Mutations in a minibinder against a Sphingomonadaceae flavin reductase-like protein

The binder covered a surface of helices, strands and loops on a flavin reductase-like domain-containing protein from Sphingomonadaceae, where charged residues lay beside hydrophobic ones. Nothing was tested experimentally; all structures and effects on binding were model predictions.

Target sequence: MCLSGIDSATFRSVLSSYATGVAVMTCTARDGRTGVMTVNSFASLSLDPPLVLWSIDKACDQMPAFADTDHYAVNILSAEQQDISNRLAMPGEDKLRDIPHEKGAGDAPLLPGCCAQIQCEIAERVEGGDHLILIGRVLATARSERDPLVYHGGGYRALK

Starting binder, 90 residues: SFDYELVARYMRERAGGEQLEELEEAIRRAANSDDPEIRAAFERLAAALADGSSSEAEKKRAFYNLARVFFEHTDDGTDVFGDFFLYFQI

Each variant was built on and compared with the baseline, the best design up to that point. Mutations always refer to the binder.

The first variant was Tyr64Phe + Gly82Arg. In helix 4, Tyr64 had hydrogen-bonded to target Asp57 and packed against Ala59 and Cys60; in helix 5, Gly82 had grazed target Asn86 and Ala89. The pair ranked lower. Its pose was too uncertain to assign contacts, although hydroxyl loss or crowding by arginine could have contributed.

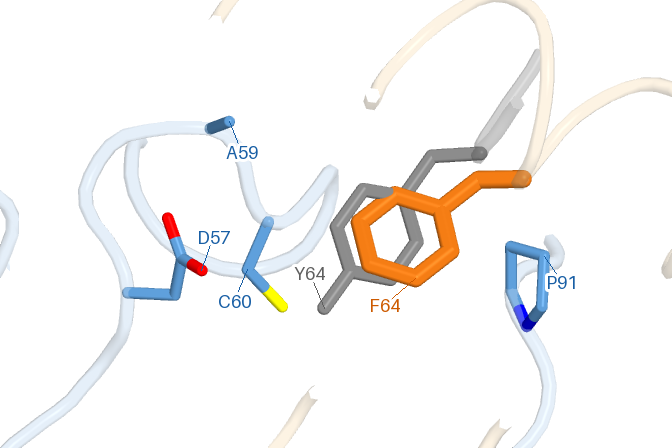
Tyr64Phe near target Asp57, Ala59, Cys60 and Pro91, with the old side chain gray, the new one orange and target residues blue. Here and below, any dashes link polar atoms that lie close in one sampled model; the text counts only contacts that most of the models share.

Arg14Leu + Arg61Lys replaced a helix 1 arginine lying against the like-charged target Arg12 and a helix 4 arginine touching target Ala59. Predicted binding was essentially unchanged, and the baseline stayed. Leu14 met target Ala9, Lys61 had no steady partner, and the pose shifted. Binder Glu56 gained a salt bridge to target Arg12 while binder Glu18 lost one to target Arg157, so gains and losses may have cancelled.

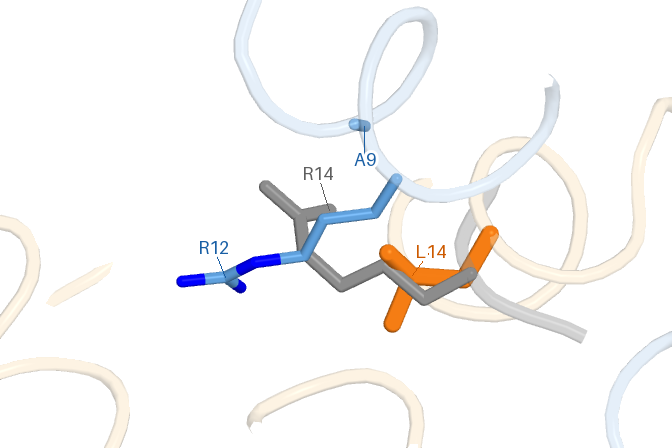
Arg14Leu near target Ala9 and Arg12, with the old binder laid onto the new pose.

Glu43Arg + Ala48Val altered helix 3 positions that had no stable target contact. The variant ranked about level and was set aside. The new residues also lay outside the interface, which probably explained the neutral result.

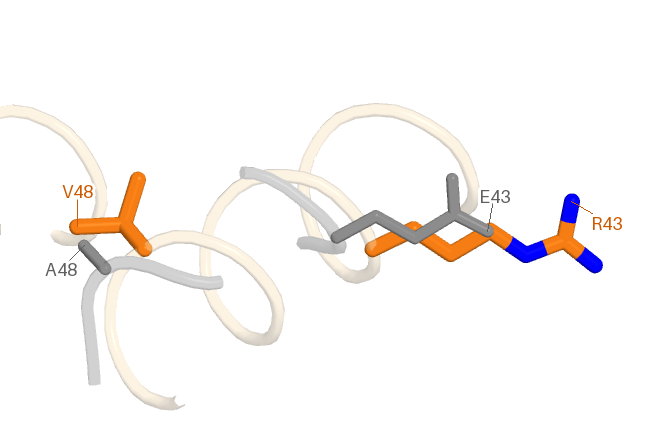
Glu43Arg + Ala48Val, with no target residue close enough to draw.

Thr78Val + Asp83Asn lay in helix 5. Thr78 had touched target Arg87, while Asp83 had made backbone hydrogen bonds to target Asn86 and Tyr151 and packed against Tyr156. The pair was predicted to boost binding greatly and became the baseline. Val78 packed against target Asn86, Arg87 and Met90. Asn83 kept the old contacts and added hydrogen bonds to target Tyr151 and the Gly154 backbone; binder Gln19 also bonded to Tyr151. Wider hydrophobic packing and an amide able to donate hydrogen bonds were both plausible causes.

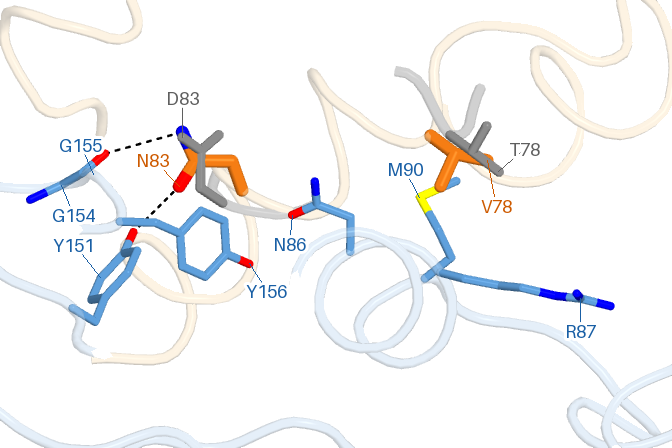
Thr78Val + Asp83Asn among target Asn86, Arg87, Met90, Tyr151, Gly154 and Tyr156.

In Asp3Glu + Asp79Asn, the helix 1 aspartate had lacked a steady partner, whereas Asp79 in helix 5 had sat near the target's own Asp83. The change was computed to be favorable and was carried forward. Glu3 remained out of contact, and Asn79 hydrogen-bonded to target Asn86. Trading charge repulsion for a hydrogen bond was the likelier explanation, though neither mutation was tried alone.

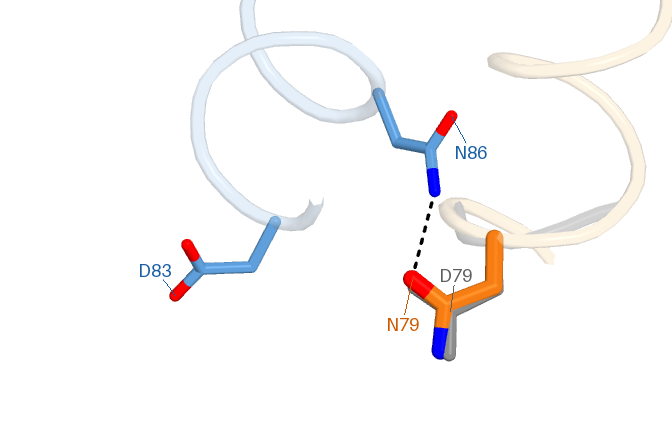
Asp79Asn beside target Asp83 and Asn86.

Phe71Val + Ile90Gln changed a helix 4 ring that by then only brushed target Met90, and the terminal residue, which had rested on target Arg12 and Leu15. This variant ranked higher and became the baseline. Val71 packed against Met90, while Gln90 lightly touched target Arg12, Leu15, Ser16, Asn40 and His131. Valine may have fitted better, or glutamine may have suited these largely polar surroundings.

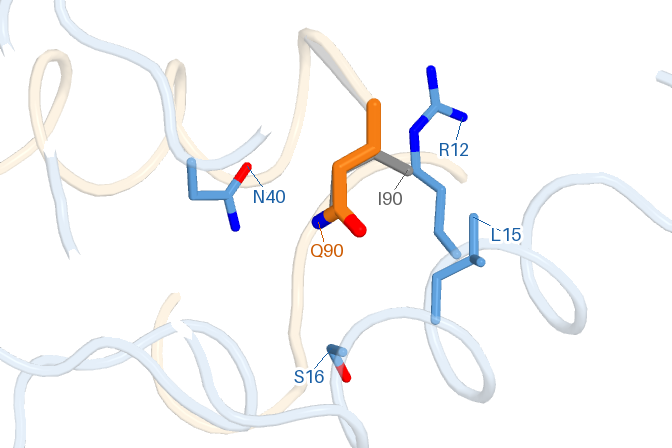
Ile90Gln near target Arg12, Leu15, Ser16 and Asn40.

Arg14Glu + Tyr64Phe reversed the charge beside target Arg12 and removed the hydroxyl from Tyr64, which in this baseline packed against target Pro91. The combination was predicted to diminish binding sharply and was dropped. Glu14 formed a salt bridge with Arg12, and Phe64 touched target Ala59 and Pro91. However, binder Gln19 in helix 2 lost its hydrogen bonds to target Tyr151 and Gly154, which may have outweighed those gains.

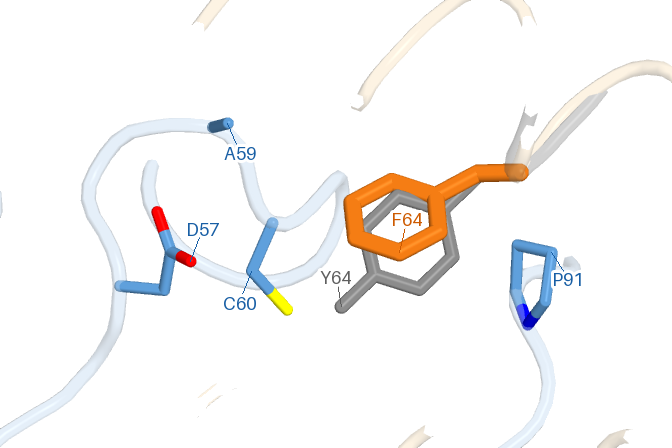
Tyr64Phe with target Asp57, Ala59, Cys60 and Pro91.

Lys59Leu + Tyr64Gln combined a helix 4 position lacking steady contacts with the tyrosine on target Pro91. It ranked far lower. Leu59 found no partner; Gln64 still touched Pro91 and bonded to the target Ala59 backbone. Binder Arg68 left Pro91 and binder Arg61 lost its hydrogen bond to the target Lys58 backbone, suggesting that helix 4 sat less well.

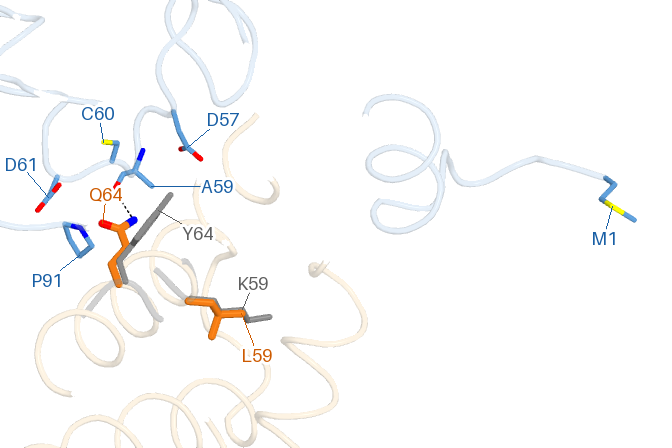
Lys59Leu + Tyr64Gln with target Asp57, Ala59, Cys60 and Pro91.

Next came Ala57Phe + Gln89Leu. Ala57 in helix 4 had skimmed target Ala59, and Gln89 in helix 5 had hydrogen-bonded to the target Thr38 backbone, packed against Val39 and bonded through its own backbone to His131. The pair was computed to be unfavorable. Phe57 packed against target Lys58 and Ala59. Leu89 kept the His131 bond but left Thr38 and Val39 for target Asp57, probably a poor exchange for a side chain unable to hydrogen-bond.

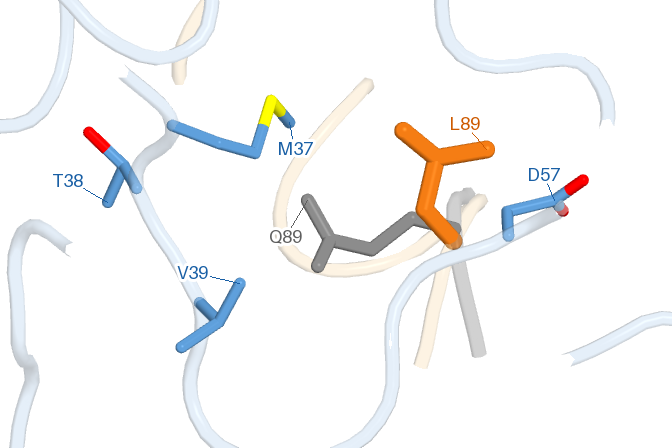
Gln89Leu near target Met37, Thr38, Val39 and Asp57.

Tyr64Gln + Phe88Leu removed the ring on target Pro91 and that of a helix 5 residue whose backbone bonded to target Arg12. The variant ranked lower. Both contacts survived, but binder Arg14, Lys60 and Arg61 lost contacts with target Arg12, Ala59 and Lys58, respectively. The rings may have helped position these residues.

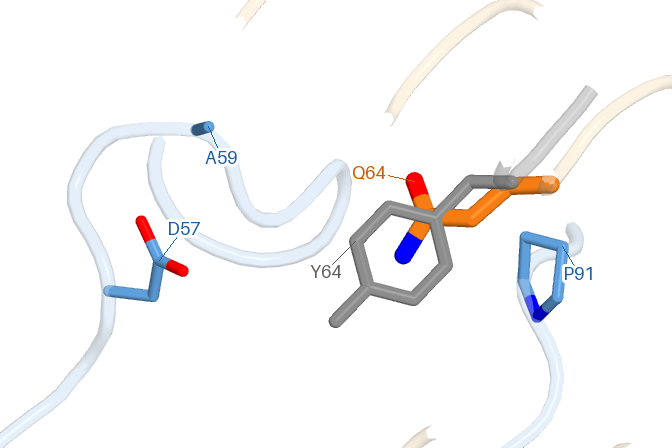
Tyr64Gln near target Asp57, Ala59 and Pro91.

In Arg61Ala + Tyr87Glu, the arginine had contacted target Lys58 and Ala59. Tyr87 in helix 5 had packed against target Arg12, Ser16 and Gly154, hydrogen-bonded to the Ser13 backbone and bonded through its own backbone to Tyr151. Predicted binding was greatly diminished. Ala61 made no steady contact. Glu87 bonded to target Arg12, Tyr151 and Gly154 but abandoned Ser13 and Ser16, and binder Gln19 lost its hydrogen bonds. Glutamate apparently could not substitute for the ring, although shortening Arg61 may also have mattered.

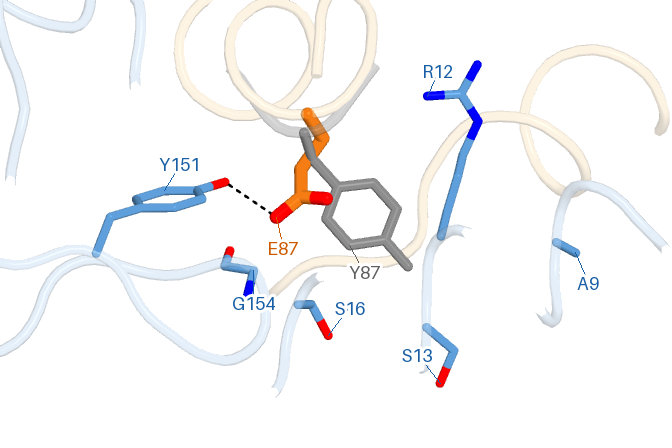
Tyr87Glu among target Arg12, Ser13, Ser16, Tyr151 and Gly154.

Val71Tyr + Phe85Leu addressed the residues around target Met90, which Val71 had touched and helix 5 Phe85 had covered together with Ala89 and Pro91. The result was computed to be strongly unfavorable. Tyr71 still met Met90, but Leu85 no longer reached Pro91, and binder Val78 left target Arg87. Redistributing bulk probably spoiled the fit over this hydrophobic patch.

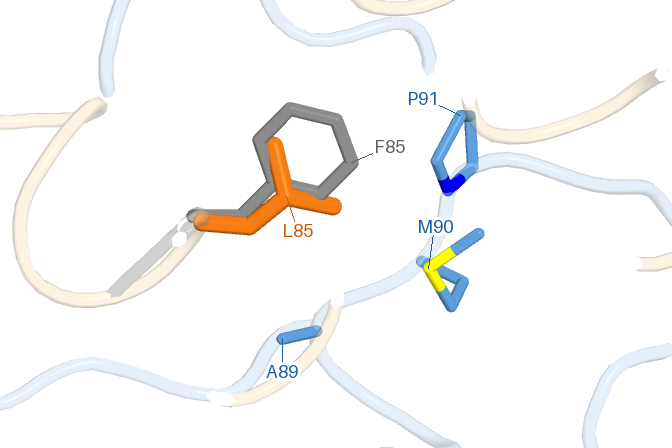
Phe85Leu against target Ala89, Met90 and Pro91.

Glu18Gly + Phe88Arg changed the helix 2 salt-bridge partner of target Arg157 and the residue backbone-bonded to target Arg12. It ranked much lower. Gly18 merely grazed target Gly153, Arg88 kept the backbone bond, and binder Gln19 lost its hydrogen bonds. The missing salt bridge, a helix loosened by glycine and added positive charge near Arg12 were all possible causes.

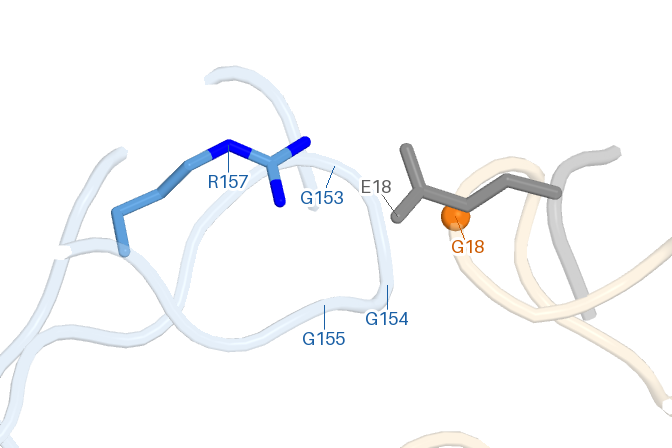
Glu18Gly near target Gly153, Gly154, Gly155 and Arg157.

Tyr64His + Tyr87Phe replaced the tyrosine on target Pro91 and the one bonded to target Ser13. The pair was predicted to diminish binding markedly. His64 stayed on Pro91. Phe87 retained target Arg12, Tyr151 and Gly154 but lost Ser13 and Ser16, and binder Gln19 again disengaged. As with glutamate, the loss pointed to a role for the Tyr87 hydroxyl, though the change at 64 could have contributed.

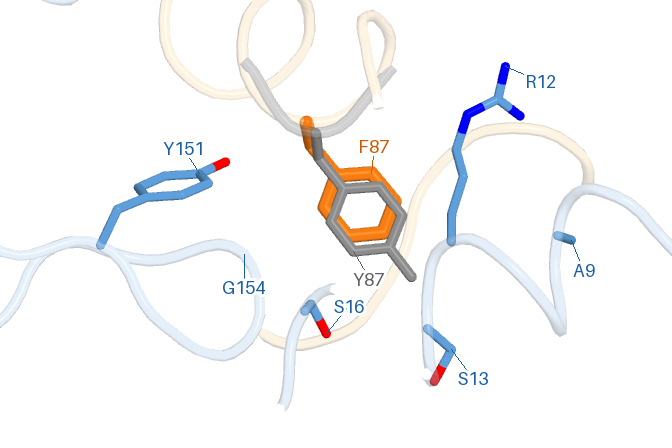
Tyr87Phe among target Arg12, Ser13, Ser16, Tyr151 and Gly154.

Gln19Asn + Phe88Trp shortened the amide bonded to target Tyr151 and Gly154 and enlarged the residue backbone-bonded to target Arg12. This was computed to be unfavorable. Asn19 had no steady contact, presumably for lack of reach. Trp88 preserved the backbone bond, while binder Arg14 and Arg61 lost contacts.

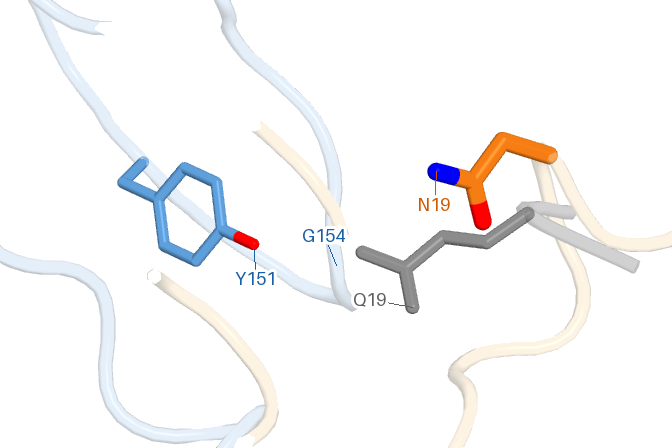
Gln19Asn near target Tyr151 and Gly154.

The best design overall carried Asp3Glu + Phe71Val + Thr78Val + Asp79Asn + Asp83Asn + Ile90Gln. It ranked far higher than the start, and its interface was predicted with confidence.

Final binder: SFEYELVARYMRERAGGEQLEELEEAIRRAANSDDPEIRAAFERLAAALADGSSSEAEKKRAFYNLARVFVEHTDDGVNVFGNFFLYFQQ

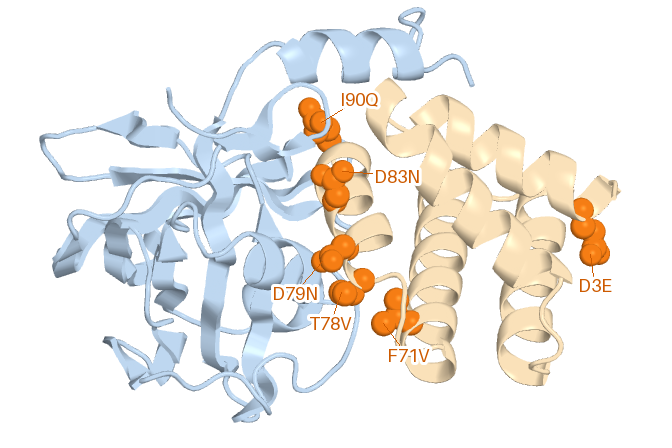
The final complex, with the target pale blue, the binder pale orange and side chains differing from the start as orange spheres.

Because mutations came in pairs, preferences at single positions remained inferences. The predictions favored an interface led by helix 5, with binder Val71, Val78, Phe81 and Phe85 covering target Met90, and Leu86 packed against target Val22, Val39 and Tyr151. They favored neutral amides for hydrogen bonding: binder Asn79 to target Asn86, Asn83 and Gln19 to target Tyr151 and Gly154, and Gln89 to target Thr38. Binder Tyr87 supplied both a ring and a hydroxyl near target Ser13, and Glu18 an acid for target Arg157.

The predictions argued against an acid at binder position 79, a shorter side chain at 19 or 85, and a nonpolar one at 89. Every variant replacing binder Tyr64, Tyr87 or Phe88 ranked lower, and new contacts often failed to compensate when the existing hydrogen bonds around target Tyr151 and Gly154 were lost.